Client: The target is the animal protein LUC7-like, named after its S. cerevisiae counterpart.

Target sequence: SGTSGKSAVKFDDANVCKSFLLGCCPHDLLSSTRMDIGECHKMHDVALRADYEIAAKTKDYFYDVDAMEHLERFLNDCDIRVEQAKRRLRETQEELSEEAAVKANKIHDIAEQIGTKLAKAEKFGEQGDVDESLKLMAEVEELKKQKLSAELEYRTSLPSSSYQQQKLRVCEVCSAFLGIYDNDRRLADHFGGKLHVGFIILRQKLEELRV

Starting binder: GIDVSKYSLEDLEIIFHQAFFNAEFNPDDPEAVDAFKNIFEAYEKLGLLGQLEKSIRNDAIEMYKRFQ

Modelled complex:
């Protein structure tokens, strides 16, 4: 209850952010990143989210319909930023041969696995799940050996000219820039960072809503 | 310096990252060093350093100090 001496707000109140109830408000997920769109003018209350999640098990409130349209707009804007960044990079960087591009993509795939696993290992460690954290760190050590090998293959496919070895790429998820030789700290920082994780959540939620 | 009034924030972000990685890989190239110093100073004046990913921001600050 809490009706005496206290204003009771319910999750269906018009001032409650429905995207927040669904766990996908861009204002919340992207705050304090370079994609920060400002504070949400509607209420974000974790107790109301908990209430909604329980109620939604037995009743359809259709909040997902409006959320889906909003997510599509936000993610389309990000996709446009990615394409614009790629175009601008093509204007300022020499193109790789097909052979070199394949090897660069192999490095990128391994780097993503390393960064994602490092971010996950850090989270488990903070939660006290030491065995899971150590397992992920062992997987990362093996991936680092593969990355070193892939980097050597890439370098041998190129002239020793230094400017060809420093190609930037654009993250397809969040439009951030990545270097081909990013170290472990940068990979963990990117793939575990609020911007990247925020866009992962938004993209996954949109896929869920389309089903 | 760089005339920031001619560039969008998105353009400045590309310029920063290209200059940062280029100077990091080529620390003995005066053109690379100067380009990085110019964009770093512009980022600092505009208050944009906080928008960089933490590890890049920290490395860029350290690198700028070393080039002084």
């Amino acid at each position: 209850s809490g009706t005496s001496g206290k204003s009771a707000v319910k999750f269906d109140d018009a001032n409650v952010c429905k995207s927040f109830l669904l766990g996908c408000c861009p204002h919340d997920l992207l705050s304090s990143t370079r994609m920060d769109i400002g504070e949400c003018h509607k209420m974000h209350d974790v107790a109301l989210r908990a209430d909604y999640e329980i109620a939604a098990k037995t009743k359809d409130y259709f909040y997902d319909v409006d959320a889906m349209e909003h997510l599509e707009r936000f993610l389309n804007d990000c996709d446009i930023r990615v394409e614009q960044a790629k175009r601008r990079l093509r204007e300022t960087q020499e193109e790789l041969s097909e052979e070199a591009a394949v090897k660069a993509n192999k490095i990128h795939d391994i780097a993503e696995q390393i960064g994602t696993k490092l971010a996950k290992a850090e989270k488990f460690g903070e939660q006290g799940d030491v065995d899971e954290s150590l397992k992920l760190m062992a997987e990362v050590e093996e991936l680092k050996k593969q990355k070193l090998s892939a980097e050597l293959e890439y370098r041998t496919s190129l002239p020793s000219s230094s400017y060809q070895q420093q190609k930037l790429r654009v993250c397809e998820v969040c439009s951030a820039f990545l270097g081909i030789y990013d170290n472990d700290r940068r990979l963990a920082d990117h793939f575990g960072g609020k911007l990247h994780v925020g866009f992962i959540i938004l993209r996954q939620k949109l896929e869920e809503l389309r089903v | 310096g760089i005339d920031v009034s001619k560039y969008s924030l998105e353009d400045l972000e590309i310029i920063f990252h290209q200059a940062f990685f280029n100077a990091e890989f080529n620390p003995d190239d005066p053109e690379a060093v100067d380009a990085f110093k110019n964009i770093f100073e512009a980022y600092e004046k505009l208050g944009l350093l906080g928008q960089l990913e933490k590890s890049i921001r920290n490395d860029a600050i350290e690198m700028y100090k070393r080039f002084q």

Consultant: All structures and outcomes here come from computational prediction, not from laboratory measurement.

Client: What does Phe25His do to the binder? Phe25, in helix 1, rests against the target's Gln165 and Tyr181.

Consultant: It is predicted to strengthen binding, and this mutant becomes the working design. His25 lies against target Gln166 and Tyr181, while binder Asn22 and Asn26 gain hydrogen bonds to the target backbone. A smaller, more polar ring may let the helix settle against this glutamine-rich loop.

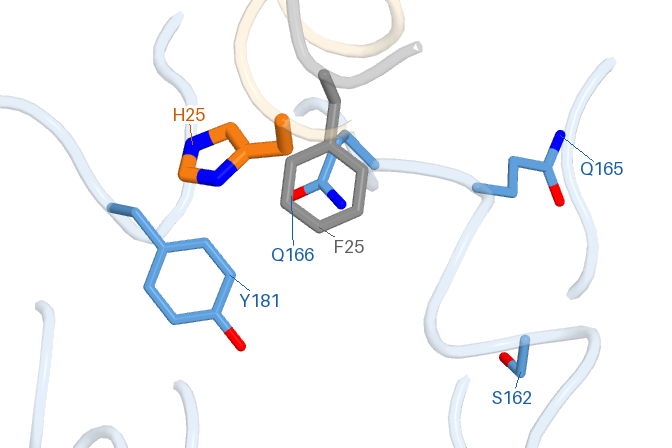
Phe25His, with the old side chain in gray, the new one in orange, and target residues including Gln165, Gln166 and Tyr181 in blue. Only one of the repeated predictions is pictured each time, with dashes for its possible hydrogen bonds; the text goes by what most predictions agree on, which may be fewer bonds.

Client: In the same helix, His17 touches target Leu168 and Phe177. How does His17Ile fare?

Consultant: It ranks far lower than the working design. Isoleucine reaches the same partners, though binder Asn26 loses its hydrogen bond to the target backbone. A branched side chain may fit this surface less well than a flat ring.

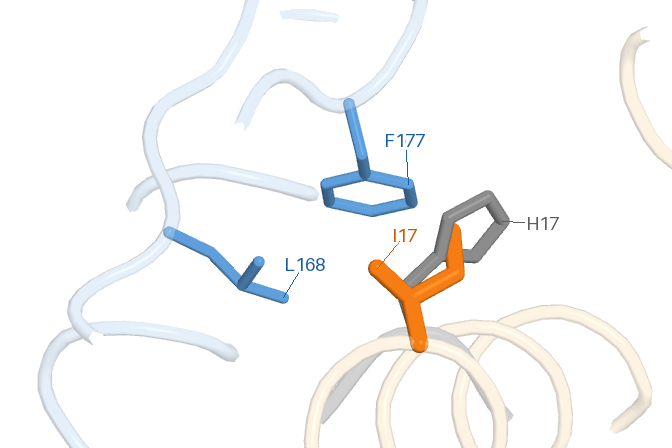
His17Ile beside target Leu168 and Phe177.

Client: What about Ser55Asp? Ser55, in helix 3, touches target Arg186 and hydrogen-bonds to Asp189.

Consultant: That is predicted to weaken binding greatly. Asp55 gives up those contacts and puts a negative charge next to target Asp189, so repulsion probably compounds the loss of hydrogen bonding.

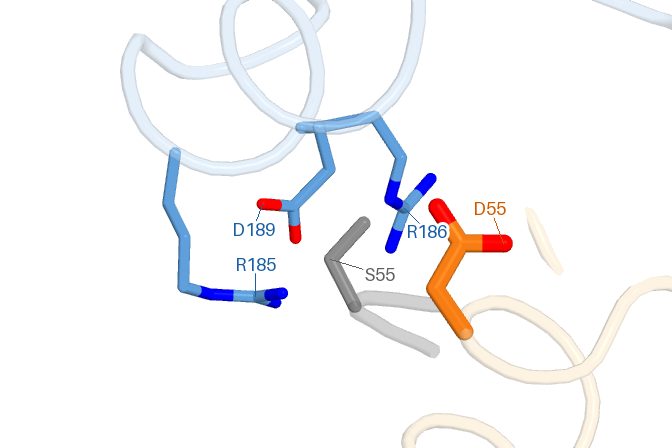
Ser55Asp with target Arg185, Arg186 and Asp189.

Client: And Ser55Tyr, replacing the same serine beside target Asp189?

Consultant: It underperforms in silico. Tyrosine lies against target Arg186, Asp189 and His190 and hydrogen-bonds to His190, but the hydrogen bonds to Asp189 are gone. Both mutants suggest that a small, neutral partner for that aspartate suits the site.

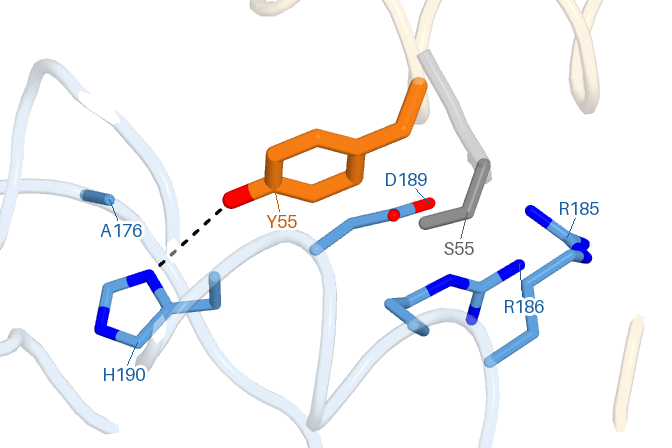
Ser55Tyr with target Arg186, Asp189 and His190.

Client: Further along helix 3, Asp59 forms salt bridges with target Arg185 and Arg186. What happens with Asp59Leu?

Consultant: The mutant ranks much lower. Leucine only grazes target Arg186 and cannot balance the arginines' positive charge, which is the likely cost.

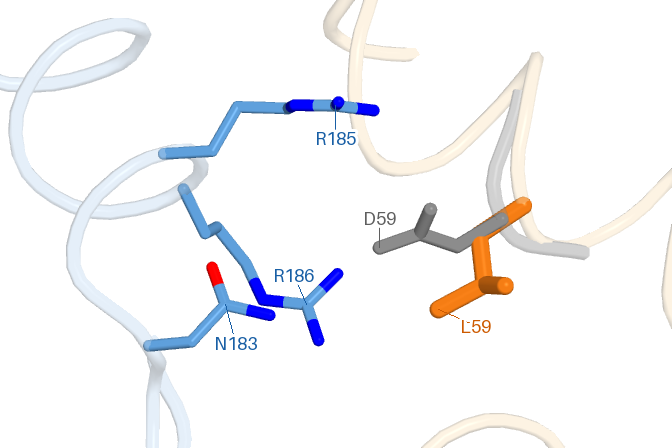
Asp59Leu near target Asn183, Arg185 and Arg186.

Client: Glu24 in helix 1 also forms a salt bridge with target Arg186. How does Glu24Gln compare?

Consultant: It is predicted to weaken binding. Gln24 has no lasting contact with the target, and Arg186 also loses its packing with binder Phe20 and its salt bridge with binder Asp59. Since glutamine is about the size of glutamate, the missing charge is probably responsible.

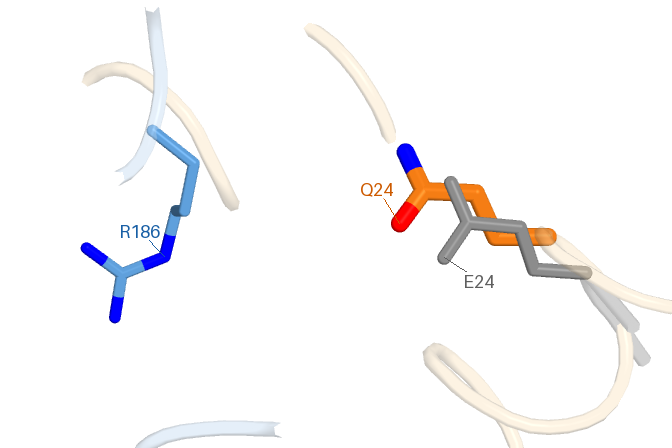
Glu24Gln and target Arg186.

Client: What of Phe20Tyr, where the original ring in helix 1 leans on target Arg186?

Consultant: It ranks lower. Tyr20 hydrogen-bonds to the arginine instead of packing against it, and binder Asn22 and Asn26 lose their hydrogen bonds to the target backbone. Ring packing seems to be worth more here than the added polar contact.

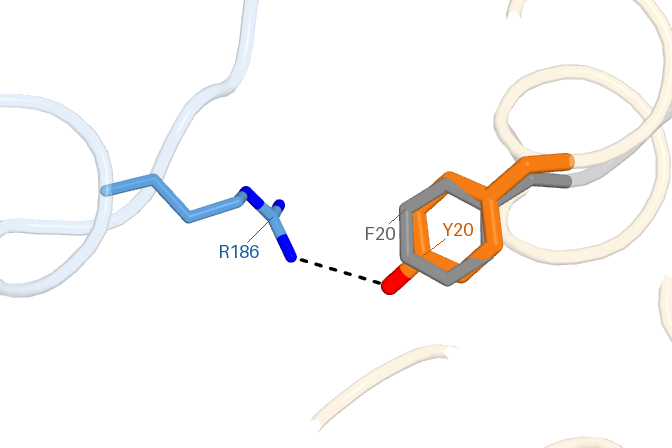
Phe20Tyr beside target Arg186.

Client: Back at His17, which sits against target Leu168 and Phe177, what does His17Phe do?

Consultant: It ranks about level, so the working design keeps histidine. Phenylalanine touches the same residues. Isoleucine does too, yet fares far worse, which suggests that a flat aromatic shape matters more than hydrophobicity alone.

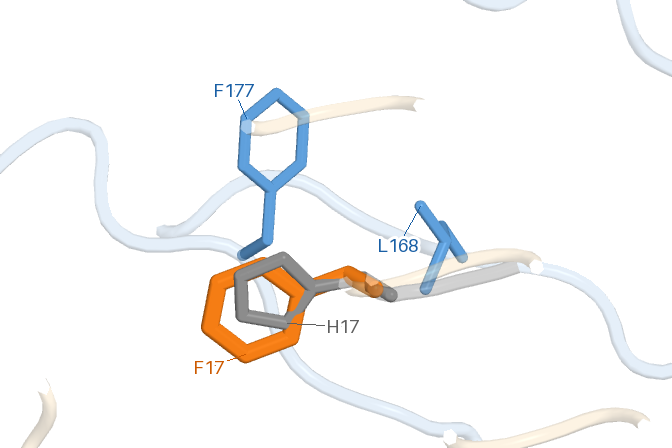
His17Phe with target Leu168 and Phe177.

Client: Its neighbor Gln18 hydrogen-bonds to target Thr92 and touches Leu168. How about Gln18Trp?

Consultant: This mutant underperforms in silico. Tryptophan rests on target Gln93 and Leu168 without the Thr92 hydrogen bond, and binder Asn22 loses its bond to the backbone of target Gln166. Binder His25 gains a hydrogen bond to Gln166, but that and the extra bulk apparently fail to compensate.

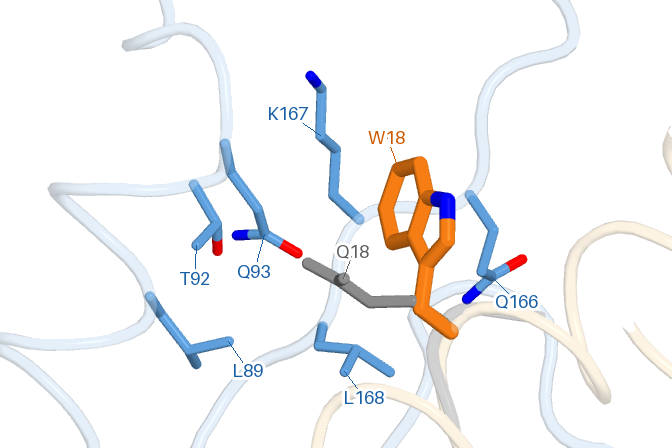
Gln18Trp among target residues including Thr92, Gln93, Gln166 and Leu168.

Client: What does Asp59Ser do to the aspartate that bridges target Arg185 and Arg186?

Consultant: It is predicted to weaken binding sharply. Serine hydrogen-bonds to Arg186, but the salt bridges disappear, and binder Lys54 and Ser55 lose hydrogen bonding to target Asp189. A neutral hydroxyl appears to be a poor substitute for the charge.

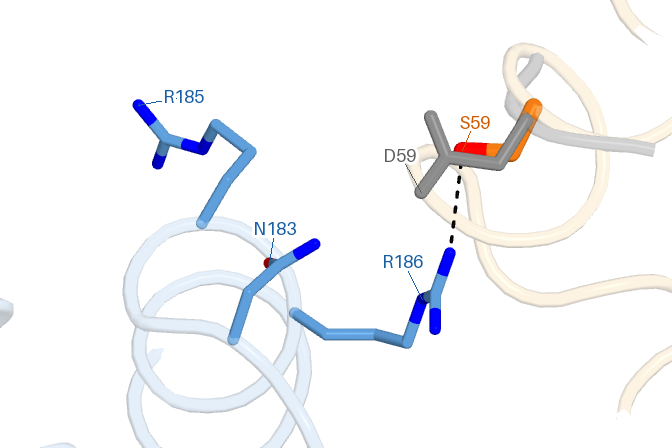
Asp59Ser near target Asn183, Arg185 and Arg186.

Client: And Asp59Gln, facing the same arginines?

Consultant: It ranks lower, with glutamine just brushing target Arg186. The drop is smaller than with leucine or serine, which the contacts don't explain. Each of these mutations removes the negative charge, the probable common cause.

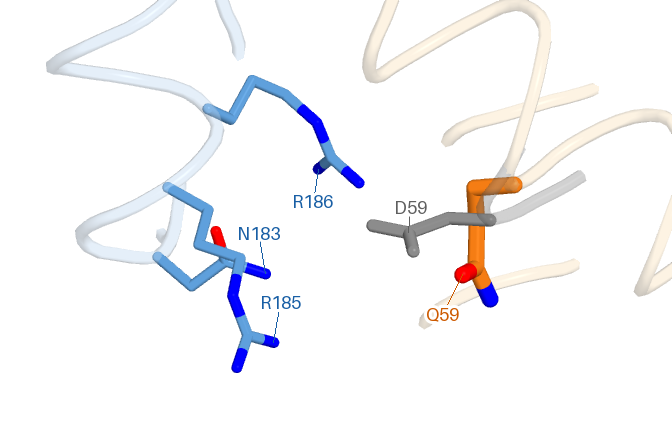
Asp59Gln with target Asn183, Arg185 and Arg186.

Client: Gln51, in a binder loop, makes only glancing contact with target Arg34. What comes of Gln51Trp?

Consultant: Predicted binding is essentially unchanged, and glutamine stays. Tryptophan does settle against Arg34, but that contact seems to add little.

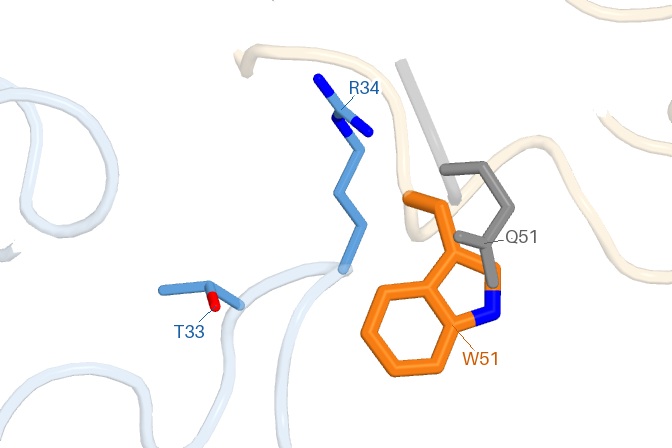
Gln51Trp beside target Thr33 and Arg34.

Client: How does Glu24Pro fare, replacing the glutamate that pairs with target Arg186?

Consultant: It underperforms badly in silico. Proline holds no stable contact with the target, and binder Asn22 and Asn26 lose their hydrogen bonds to its backbone. Besides removing the charge, proline may distort helix 1, since it lacks the amide hydrogen that a helix uses for bonding.

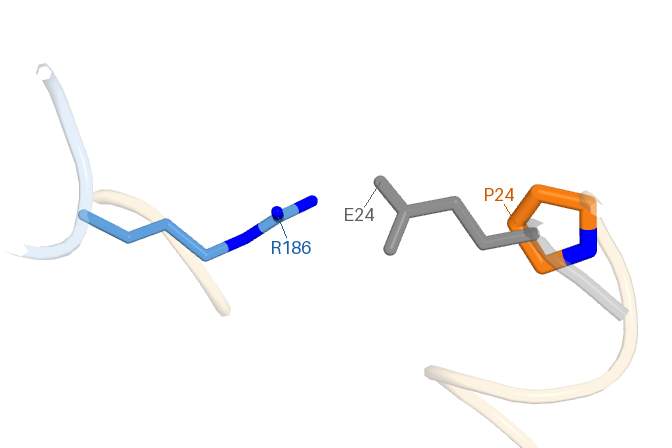
Glu24Pro and target Arg186.

Client: Ile56, in helix 3, only just reaches target Arg186. What about Ile56Leu?

Consultant: It outperforms the working design in silico and is carried forward alongside Phe25His. Leu56 sits against Arg186, and binder Phe21 gains contact with target Asp182. Moving the branch point away from the backbone probably helps the side chain meet the arginine, and leucine also tends to favor helices.

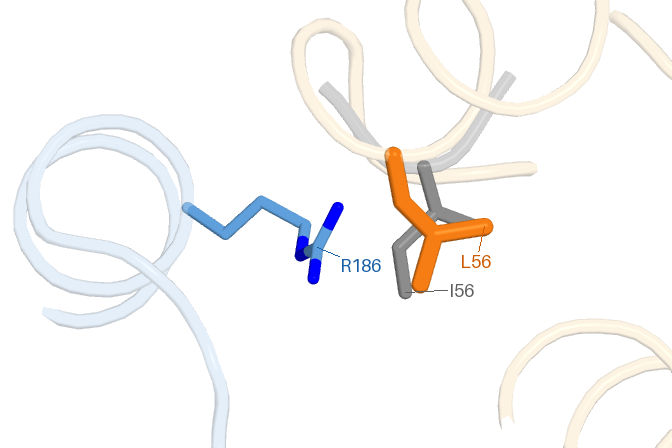
Ile56Leu beside target Arg186.

Client: And Met63Leu? That methionine, also in helix 3, has no consistent contact with the target.

Consultant: It ranks about the same as the new working design and is not kept. Leucine doesn't engage the target either, which likely explains the result, although binder Asp59 gains some packing with target Arg186.

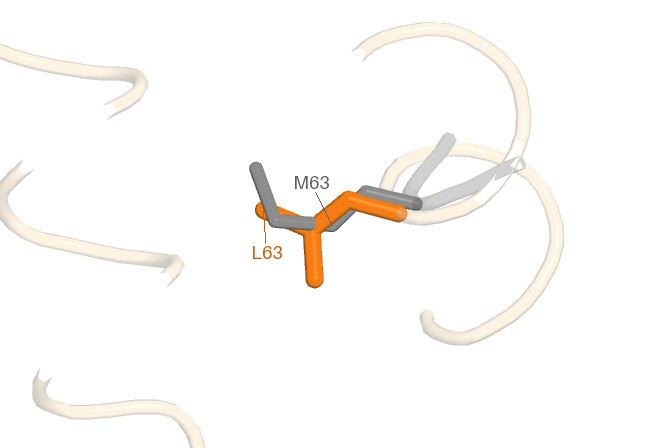
Met63Leu, with no target residue near enough to be drawn.

Client: Loop residue Glu53 touches and hydrogen-bonds to target His190, close to the like-charged Asp189. What does Glu53Asn do?

Consultant: Predicted binding holds steady, so glutamate remains. Asn53 rests against target Asp189 but loses the His190 contacts. Relief from repulsion may roughly offset that loss, though binder Glu10 and Glu13 also gain salt bridges, which complicates the reading.

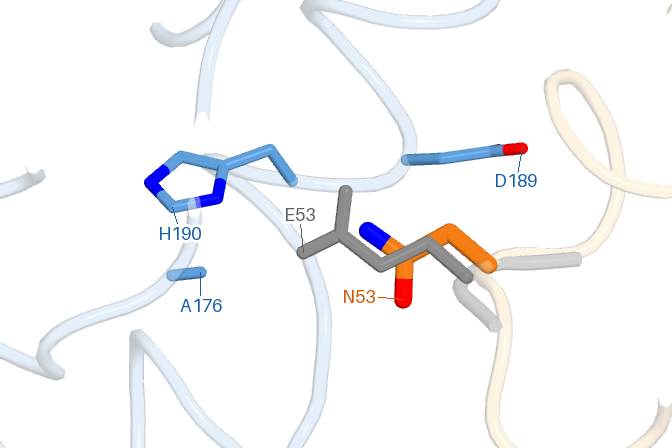
Glu53Asn with target Ala176, Asp189 and His190.

Client: In helix 1, Ile14 nestles against target Arg88, Leu89 and Phe177. How does Ile14Val compare?

Consultant: It performs comparably in silico, and isoleucine is retained. The shorter valine loses Leu89 but keeps Arg88 and Phe177, which seems to be enough.

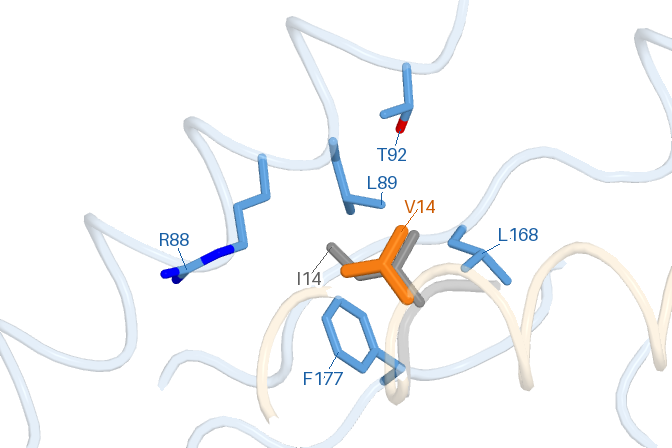
Ile14Val among target residues including Arg88, Leu89 and Phe177.

Client: What about Glu24Met, at the salt bridge to target Arg186?

Consultant: It ranks far lower. Methionine hardly reaches the arginine, and binder Phe20 no longer packs against it. Together with glutamine and proline, this points to a need for negative charge at position 24.

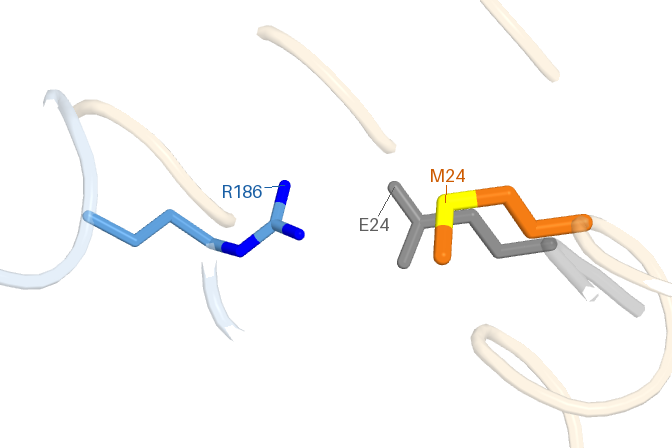
Glu24Met and target Arg186.

Client: Which design comes out best overall?

Consultant: Phe25His + Ile56Leu, which ranks far higher than the starting binder and has a confidently predicted interface.

Final sequence: GIDVSKYSLEDLEIIFHQAFFNAEHNPDDPEAVDAFKNIFEAYEKLGLLGQLEKSLRNDAIEMYKRFQ

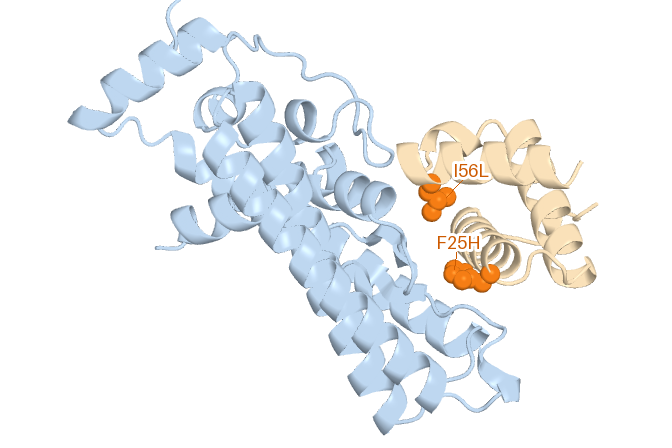
The whole final complex, with the target in pale blue, the binder in pale orange, and the changed side chains His25 and Leu56 as orange spheres.

Client: So what does this target want from a binder?

Consultant: The predictions favor surrounding target Arg186 with both charge and packing. On the binder, that means acidic Glu24 and Asp59, the latter also reaching target Arg185, with Phe20 and Leu56 lying against Arg186. Next to target Asp189, they favor a small, neutral hydrogen-bonding residue, Ser55.

Along helix 1, they favor a flat ring at position 17, histidine or phenylalanine, over target Leu168 and Phe177. They also prefer polar glutamine to tryptophan at 18, and histidine to phenylalanine at 25, beside target Gln166 and Tyr181. Binder positions 14, 51, 53 and 63 tolerate the one substitution tried at each.

The changes to avoid, by these predictions, are removing the charge at 24 or 59, placing an acid or a bulky ring at 55, putting isoleucine at 17, and adding a hydroxyl to the ring at 20.